The target is the putative 60S ribosomal protein L27-A from Entamoeba, or possibly one domain of it. Its binding site spans several strands and neighboring loops, along with both ends of the chain.

Target sequence: MSKILAPGRVVIILSGRFAGKKAVVSSVNLQGTKDRKYGFVTVVGVERAPLKITRKMSAKVQQMRTSVKSFCKVINVNHVMPTKYTVSLDQFNLIKEVKINTFEAGKVYPISQKKAISSQFAEEYRKGKESWLFTKLRF

Starting minibinder, 77 residues: SARERFFERARRDAVEAYRDLMRELTSDPAARREFERRMMAHSRRAIRIARERSPMAGLRFLNRGLYALFDEFEAAQ

Computed backbone of the complex, before any changes:
């Protein structure tokens, strides 16, 4: 399983509140921990997809239409399904900097991390990159 | 329907991911053909489950089966 769930892999969530949503693997722990005795992944995903934009729109309009609502979750490896898509973590560098202790300690996605990641998603979307990540899967 | 389109797209994406991983795992064309054959048989079962029960049940079946199948081939290397 090691390469299929590597950081940068795009997955589909199969259970819970975010079932049907796309996310990117931030980190993987296949052995588990004392508090979490199963294989798990930390994922960062798109809860609300951005709207289409054009180059004729003003910068303010483009920013408003491309807001992205992100989420971060620790999920059992059996509840994520890999896709053929990957993202460059050099390009999405804040995804690889998400710390598992931050989410496990409070099970809280810090607002500052959420805002920074959402801004990075929006910026990459406005560049025309990774359109498949931002395509809504309807469920 | 939207749920059927979601299932089909997700199924194809997963199949492509495992095909790519199998190519990275080995260059042996016989192993690649056998994995492909078994993967596609499993995919056909997932399609039946999606139709008979629900699209999400089909995806869960597919996910478990492909994971186990790839682990089998990885262990054989």
């Amino acid at each position: 399983m090691s390469k299929i769930l590597a950081p940068g892999r795009v997955v589909i969530i199969l259970s819970g509140r975010f079932a049907g949503k796309k996310a990117v693997v931030s980190s993987v722990n296949l052995q588990g921990t004392k508090d979490r005795k199963y294989g798990f992944v930390t994922v960062v995903g798109v809860e609300r997809a951005p709207l289409k934009i054009t180059r004729k729109m003003s910068a303010k309009v483009q920013q408003m239409r491309t807001s992205v609502k992100s989420f971060c979750k620790v999920i059992n490896v059996n509840h994520v399904m890999p896709t053929k898509y990957t993202v460059s973590l050099d390009q999405f560098n804040l995804i690889k900097e998400v710390k598992i202790n931050t989410f496990e300690a409070g099970k809280v996605y810090p607002i500052s991390q959420k805002k920074a990641i959402s801004s990075q998603f929006a910026e990459e979307y406005r560049k025309g990159k990774e359109s498949w990540l931002f395509t809504k899967l309807r469920f | 329907s939207a749920r059927e389109r979601f299932f089909e797209r997700a199924r194809r994406d997963a199949v492509e991911a495992y095909r790519d991983l199998m190519r990275e795992l080995t260059s042996d064309p016989a192993a690649r053909r056998e994995f492909e054959r078994r993967m596609m048989a499993h995919s056909r079962r997932a399609i039946r489950i999606a139709r008979e029960r629900s699209p999400m049940a089909g995806l869960r079946f597919l996910n478990r089966g492909l994971y186990a199948l790839f682990d089998e081939f990885e262990a054989a290397q």

All structures and binding outcomes here are computational predictions, and none comes from an assay.

The starting binder met the target with helices 1 and 3. On helix 1, Phe6 lay against the target's Ile12, Leu137 and Phe139. On helix 3, Asn63 sat against the target's Leu14 and Met81 and hydrogen bonded to its backbone at Asn78 and Val80. A script chose the substitutions, and each candidate was compared with the template, the best design up to that point.

## Candidate 1

Ala10Arg/Asp13Trp/Asn63Phe gave a much poorer predicted binder, which could not be placed reliably on the target. In the template, Ala10 lay near the target's Ile12 and Met81, and Asp13 rested on its Thr83. Larger side chains may have crowded this surface, and phenylalanine cannot supply the hydrogen bonds that Asn63 made.

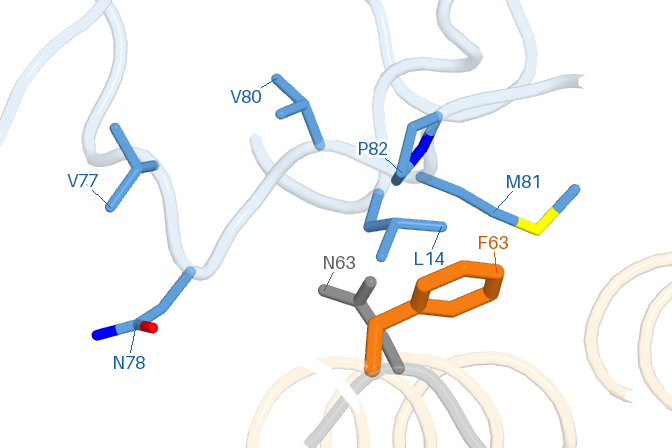
Asn63Phe is shown near target Leu14, Asn78, Val80 and Met81, with the old side chain gray, the new one orange and target residues blue. Each close-up shows one of several predicted models, with close polar atoms joined by dashes; some don't hold up in repeat predictions, and the text doesn't count them.

## Candidate 2

With Ala17Leu/Asn63Trp, the modelled interface deteriorated sharply. Ala17 had only grazed the target around Thr83 and Lys84, whereas Asn63 had bonded to its backbone. That makes the bulky tryptophan a plausible cause, but no dependable structure emerged to check this.

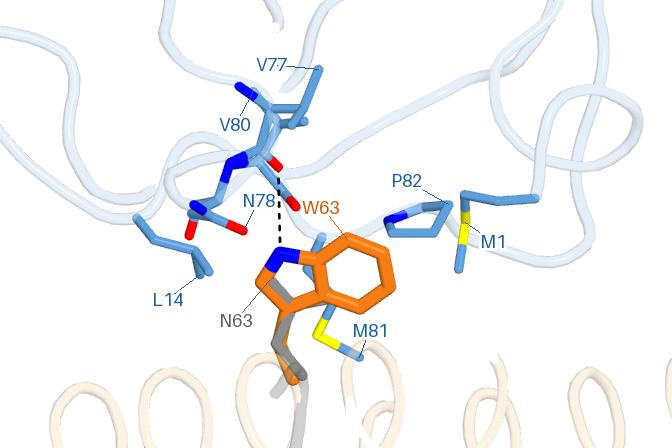
Asn63Trp appears beside target Leu14, Asn78, Val80 and Met81.

## Candidate 3

Ala14Tyr/Glu16Gln/Tyr67His produced a large predicted loss. The original residues had touched the target's Met81, Lys84 and Met1, respectively. A ring in place of alanine could cause crowding, and glutamine gives up a negative charge beside a lysine, though the binder's uncertain placement left both ideas untested.

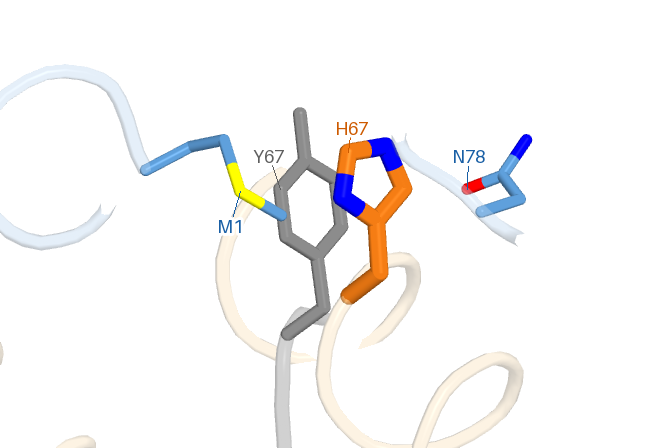
Tyr67His is drawn with target Met1 and Asn78.

## Candidate 4

The Arg9Glu/Ala14Leu candidate was expected to be a weaker binder. The binder's Arg9 had skimmed the target's Thr135 and Lys136, while Ala14 sat directly against target Met81. No trustworthy arrangement was found. Leucine, like tyrosine, may fit position 14 poorly, but the charge reversal could also have contributed.

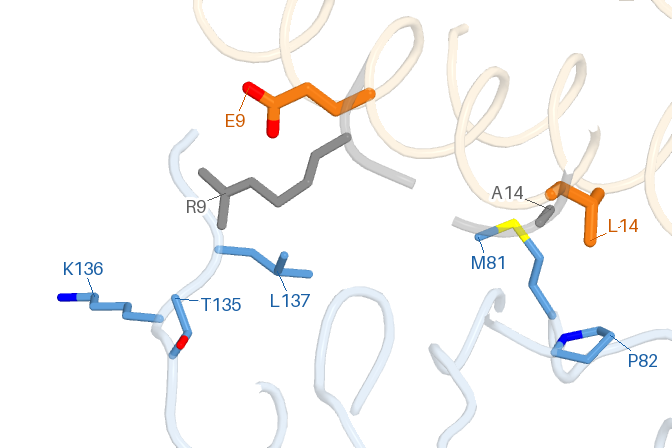
Ala14Leu and Arg9Glu are shown with target Met81, Pro82, Thr135 and Lys136.

## Candidate 5

Asn63Ser/Asp71Trp left predicted binding about the same, and the template was retained. Serine kept the hydrogen bond to target Val80 and the contact with Met81, but let go of Asn78 and Leu14. Where Asp71 had brushed target Met1, Trp71 reached Ser2 and Leu30. A small polar residue seemed tolerable at position 63, although the tryptophan may have offset a cost.

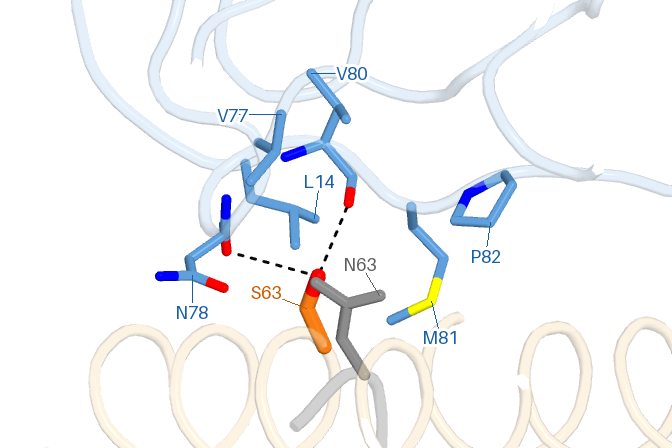
Asn63Ser appears among target Leu14, Asn78, Val80 and Met81.

## Candidate 6

After Arg9Lys/Leu59Arg, the modelled interaction got weaker. Lys9 stayed on the fringe of the interface. Arg59 met the target's Leu14 and Met81 just as leucine had, but brought a charge to that nonpolar patch, a likely penalty. The binder's neighboring Arg60 also lost its hydrogen bond to the backbone of target Leu14.

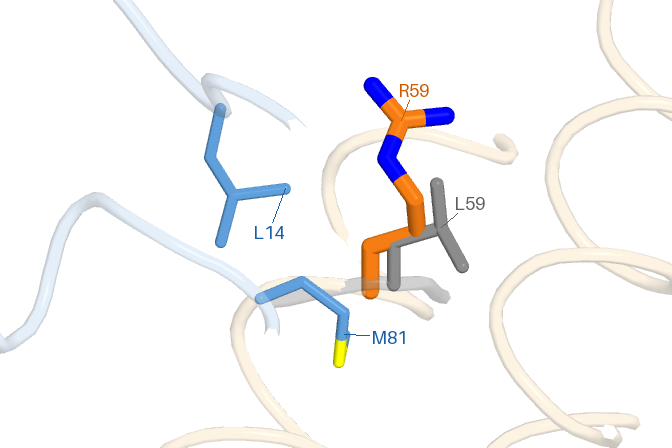
Leu59Arg is shown beside target Leu14 and Met81.

## Candidate 7

Asn63Asp/Tyr67Ile was a far poorer predicted binder, with no convincing position on the target. Aspartate resembles asparagine in shape, but it is charged and lacks the amide group that donates hydrogen bonds, so it probably suited the target backbone at Asn78 and Val80 badly. Isoleucine also removed the ring that had touched target Met1.

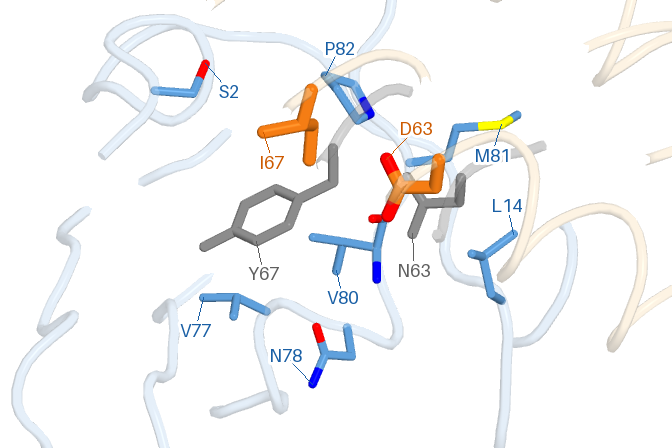
Asn63Asp and Tyr67Ile are drawn with target Ser2, Leu14, Asn78, Val80 and Met81.

## Candidate 8

Asp13Leu/Glu24Asp/Asn63Trp brought a predicted loss. Leu13 touched the target's Thr83, Tyr85 and Trp132 but lacked the earlier backbone bond to its Lys84, and Asp24 lost a faint contact with target Lys3. Trp63 left the target's Leu14 and Met81 for a patch including Ile4, Leu5 and Pro82, bonding to the backbone at Val77 and Val80. These extensive new contacts apparently did not make up for the original fit.

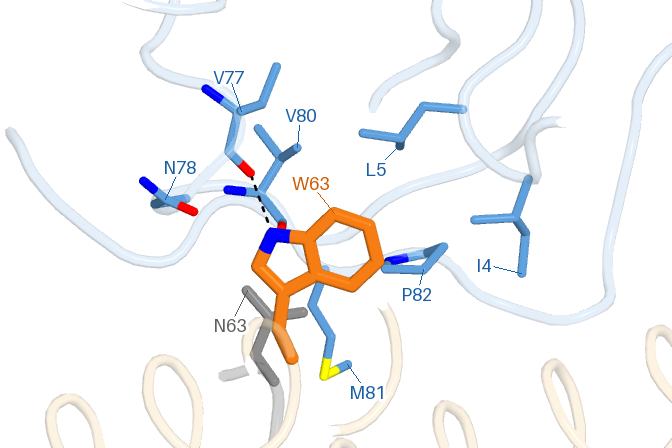
Asn63Trp appears with target Ile4, Leu5, Val77, Val80 and Pro82.

## Candidate 9

With Arg9Tyr/Glu74Met, the modelled interface improved, and this candidate became the template. Tyr9 settled against target Leu137, where arginine had made only glancing contacts nearby. Met74 gave up glutamate's hydrogen bond to the backbone of target Met1 and found no lasting partner. Elsewhere, the binder's Leu25 gained target Lys3, and its Tyr67 gained target Leu5 and Pro82, so the benefit may have been spread across the interface.

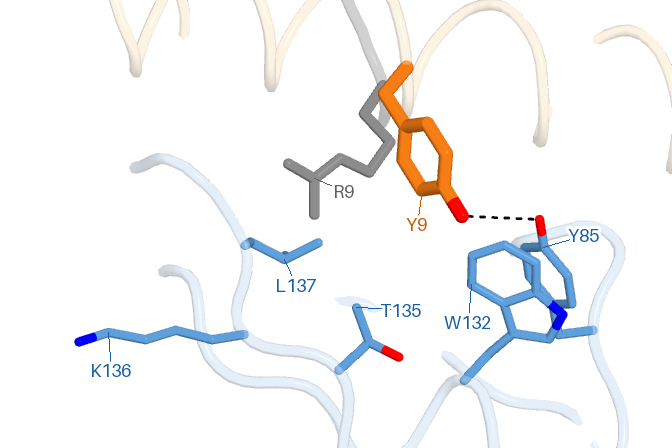
Arg9Tyr is shown near target Tyr85, Trp132 and Leu137.

## Candidate 10

Tyr9Val/Asp13Lys made no appreciable difference to predicted binding and was not carried forward. Valine loosened the contact with target Leu137. Lys13, replacing a lightly engaged aspartate, lay along the target's Ile12, Thr83, Tyr85 and Trp132 and hydrogen bonded to Tyr85. The two effects may have cancelled.

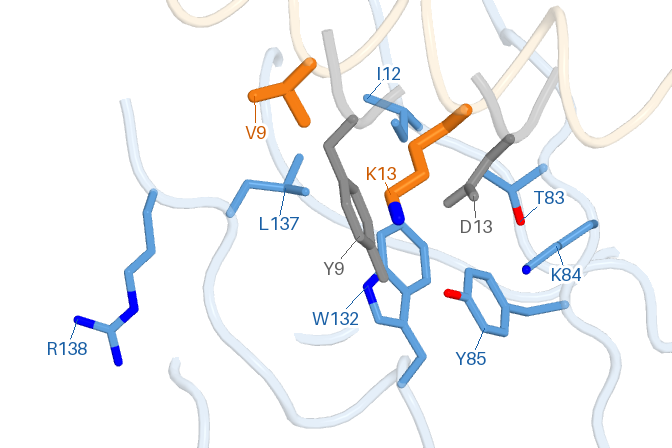
Asp13Lys and Tyr9Val are drawn with target Ile12, Thr83, Tyr85, Trp132 and Leu137.

## Candidate 11

Ala2Tyr/Phe6Met/Leu25Trp was expected to be a much weaker binder. Tyr2 gained a firmer contact with target Phe139, but Met6 touched the target's Gly20 and Phe139 without reaching Ile12 or Leu137. Trp25 largely withdrew from target Lys3, and the binder's Tyr67 lost hydrogen bonds to the target backbone at Val77 and Val80. Phenylalanine's broad ring may bridge its hydrophobic patch better than a flexible methionine can.

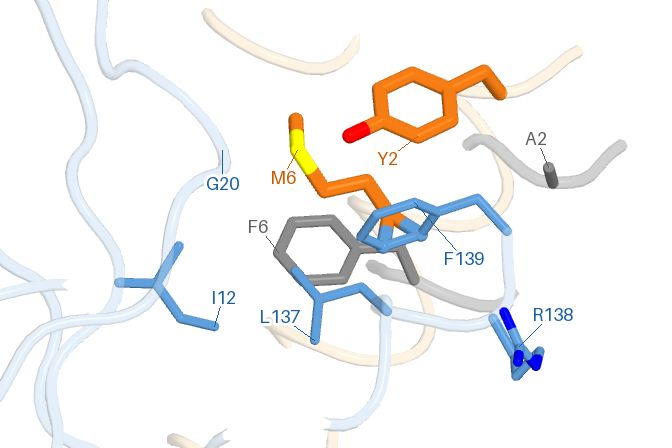
Phe6Met and Ala2Tyr appear beside target Ile12, Gly20, Leu137 and Phe139.

## Candidate 12

Ala14Asn/Ala17Leu yielded a predicted gain and became the new template. Asn14 preserved alanine's contact with target Met81 and added a hydrogen bond to the backbone of Pro82. Leu17 rested on the target's Pro82 as well as Thr83 and Lys84. Asparagine's compact amide may explain why it fared differently from leucine and tyrosine at position 14, though either substitution could have driven the gain.

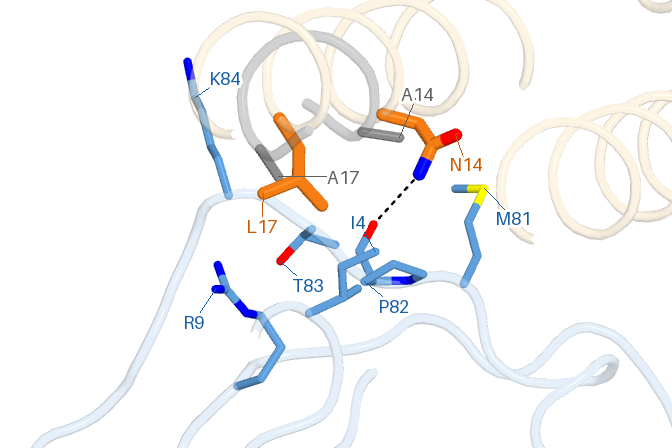
Ala17Leu and Ala14Asn are shown along target Met81, Pro82, Thr83 and Lys84.

## Candidate 13

The modelled interaction got much weaker with Tyr18Asn/Leu25Phe/Asp71Tyr. Asn18 lost tyrosine's contact with target Ile4, and Phe25 lost leucine's with target Lys3. Tyr71 engaged target Met1 more closely than aspartate had, which apparently could not compensate for helix 1 losing those contacts near the target's N-terminus.

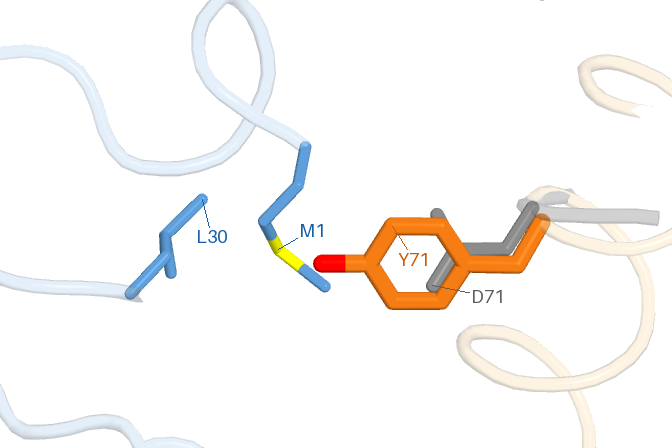
Asp71Tyr is drawn with target Met1 and Leu30.

## Candidate 14

Leu59Tyr/Asn63Trp led to a large predicted loss, and the binder's placement became unreliable. Both original residues had leaned on the target's Leu14 and Met81. Two large rings, one helical turn apart, may have been too much for that shared space.

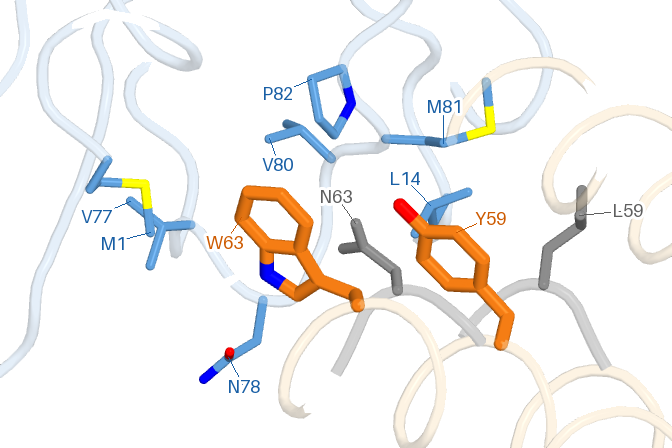
Asn63Trp and Leu59Tyr appear near target Leu14, Asn78, Val80 and Met81.

## Candidate 15

Tyr9Glu/Asn63Leu made a poorer predicted binder. Leu63 touched the same target residues as asparagine but could not hydrogen bond to the backbone at Asn78 and Val80, suggesting that similar size was not enough. Glu9 also lost tyrosine's hydrogen bond to target Trp132 and most of its contact with Leu137, so the cost may have been shared.

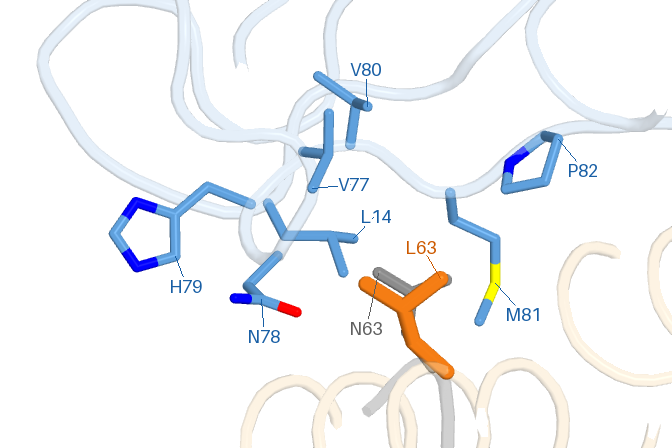
Asn63Leu is shown among target Leu14, Asn78, Val80 and Met81.

## Candidate 16

Under Leu17Arg/Asn63Asp/Phe70Tyr, the modelled interface deteriorated severely, leaving no credible complex. Leu17 had covered the target from Pro82 to Lys84, and Phe70 had met target Ile4. Arginine near the target's lysine and aspartate against its backbone were both plausible liabilities.

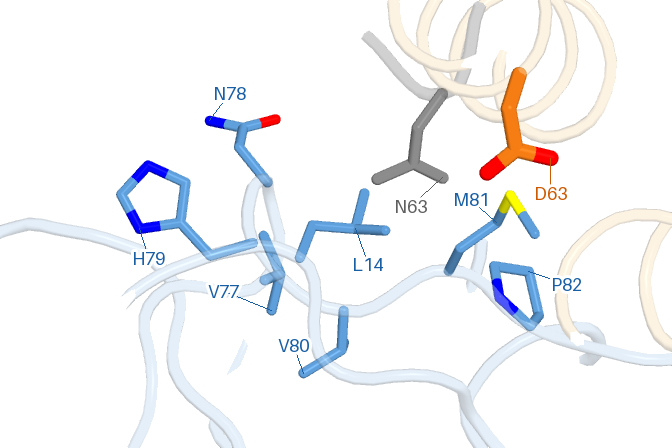
Asn63Asp, overlaid on the template's pose, is drawn with target Leu14, Asn78, Val80 and Met81.

## Candidate 17

Leu59Tyr/Tyr67Glu was expected to be a far weaker binder, and its position on the target was unresolved. In the template, Tyr67 lay against the target's Met1 and Pro82 and bonded to its backbone at Val77 and Val80. Glutamate offers neither the ring nor the hydroxyl, which probably mattered, while Tyr59 may have crowded target Leu14 and Met81.

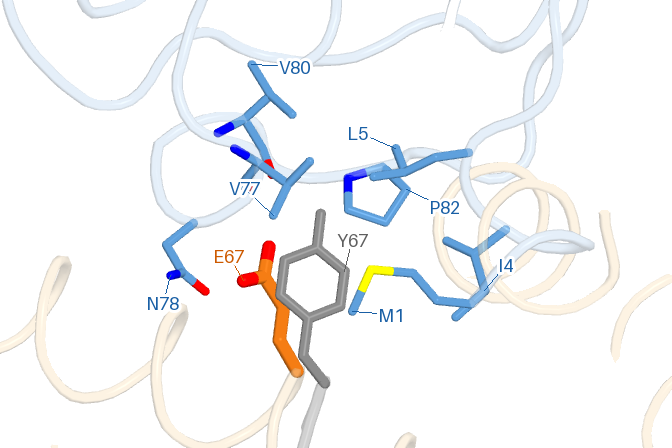
Tyr67Glu, overlaid on the template's pose, appears with target Met1, Val77, Val80 and Pro82.

## Candidate 18

With Tyr9Arg/Leu21Val/Gly65Ala, the modelled interaction got stronger, and all three substitutions were kept. The restored Arg9 gave up the bond to target Trp132 and the contact with Leu137, so tyrosine was evidently dispensable. Val21 touched target Lys3 as well as Ile4, and the binder's Leu17, Leu62 and Tyr67 picked up target Ile4, Met81 and Leu5, respectively. Ala65 had no consistent target contact, but alanine favors helices more than glycine does and may have steadied helix 3.

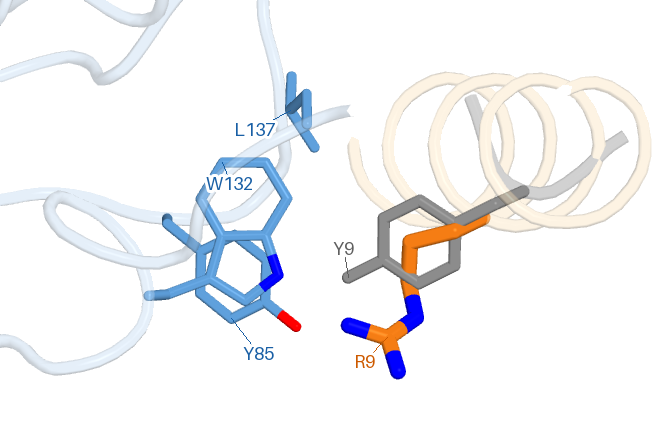
Tyr9Arg is shown near target Tyr85, Trp132 and Leu137.

## What the predictions favor

Candidate 18 was the best design overall and a far better predicted binder than the start, differing from it by Ala14Asn/Ala17Leu/Leu21Val/Gly65Ala/Glu74Met.

Final sequence: SARERFFERARRDNVELYRDVMRELTSDPAARREFERRMMAHSRRAIRIARERSPMAGLRFLNRALYALFDEFMAAQ

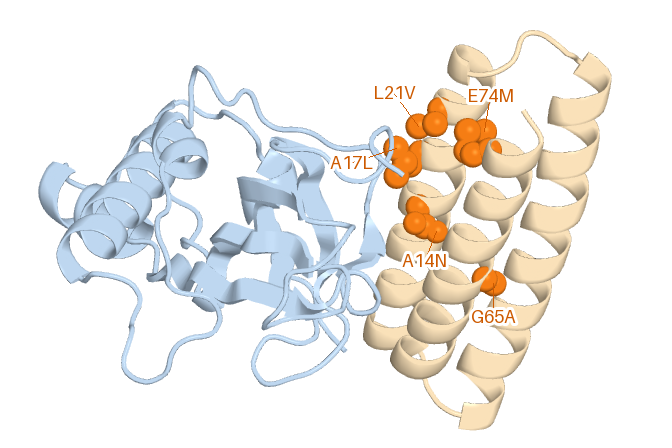
The whole final complex shows the target in pale blue and the binder in pale orange, with side chains that differ from the start as orange spheres.

The predictions favor a binder that hydrogen bonds to the target's backbone between Val77 and Lys84 and surrounds those bonds with nonpolar contacts. Neutral polar side chains suit this job: Asn14 for target Pro82, Asn63 for target Asn78 and Val80, and Tyr67 for target Val77 and Val80.

Around them, the favored binder places an aromatic Phe6 against the target's Ile12, Leu137 and Phe139, and aliphatic Met56, Leu59 and Leu62 over its Leu14 and Met81 patch. The binder's Leu17, Tyr18, Val21, Leu25 and Phe70 cover the target's N-terminal segment, while its acidic Glu16 forms a salt bridge with target Lys84.

Because substitutions always came in groups, preferences at single positions remain inferences. The predictions argue against aromatic, hydrophobic or acidic replacements for binder Asn63, leucine or tyrosine at position 14, and arginine or tyrosine at position 59. They also favor keeping the rings at binder positions 6, 18 and 67, while leaving more freedom at the edge of the interface, at positions 9 and 74.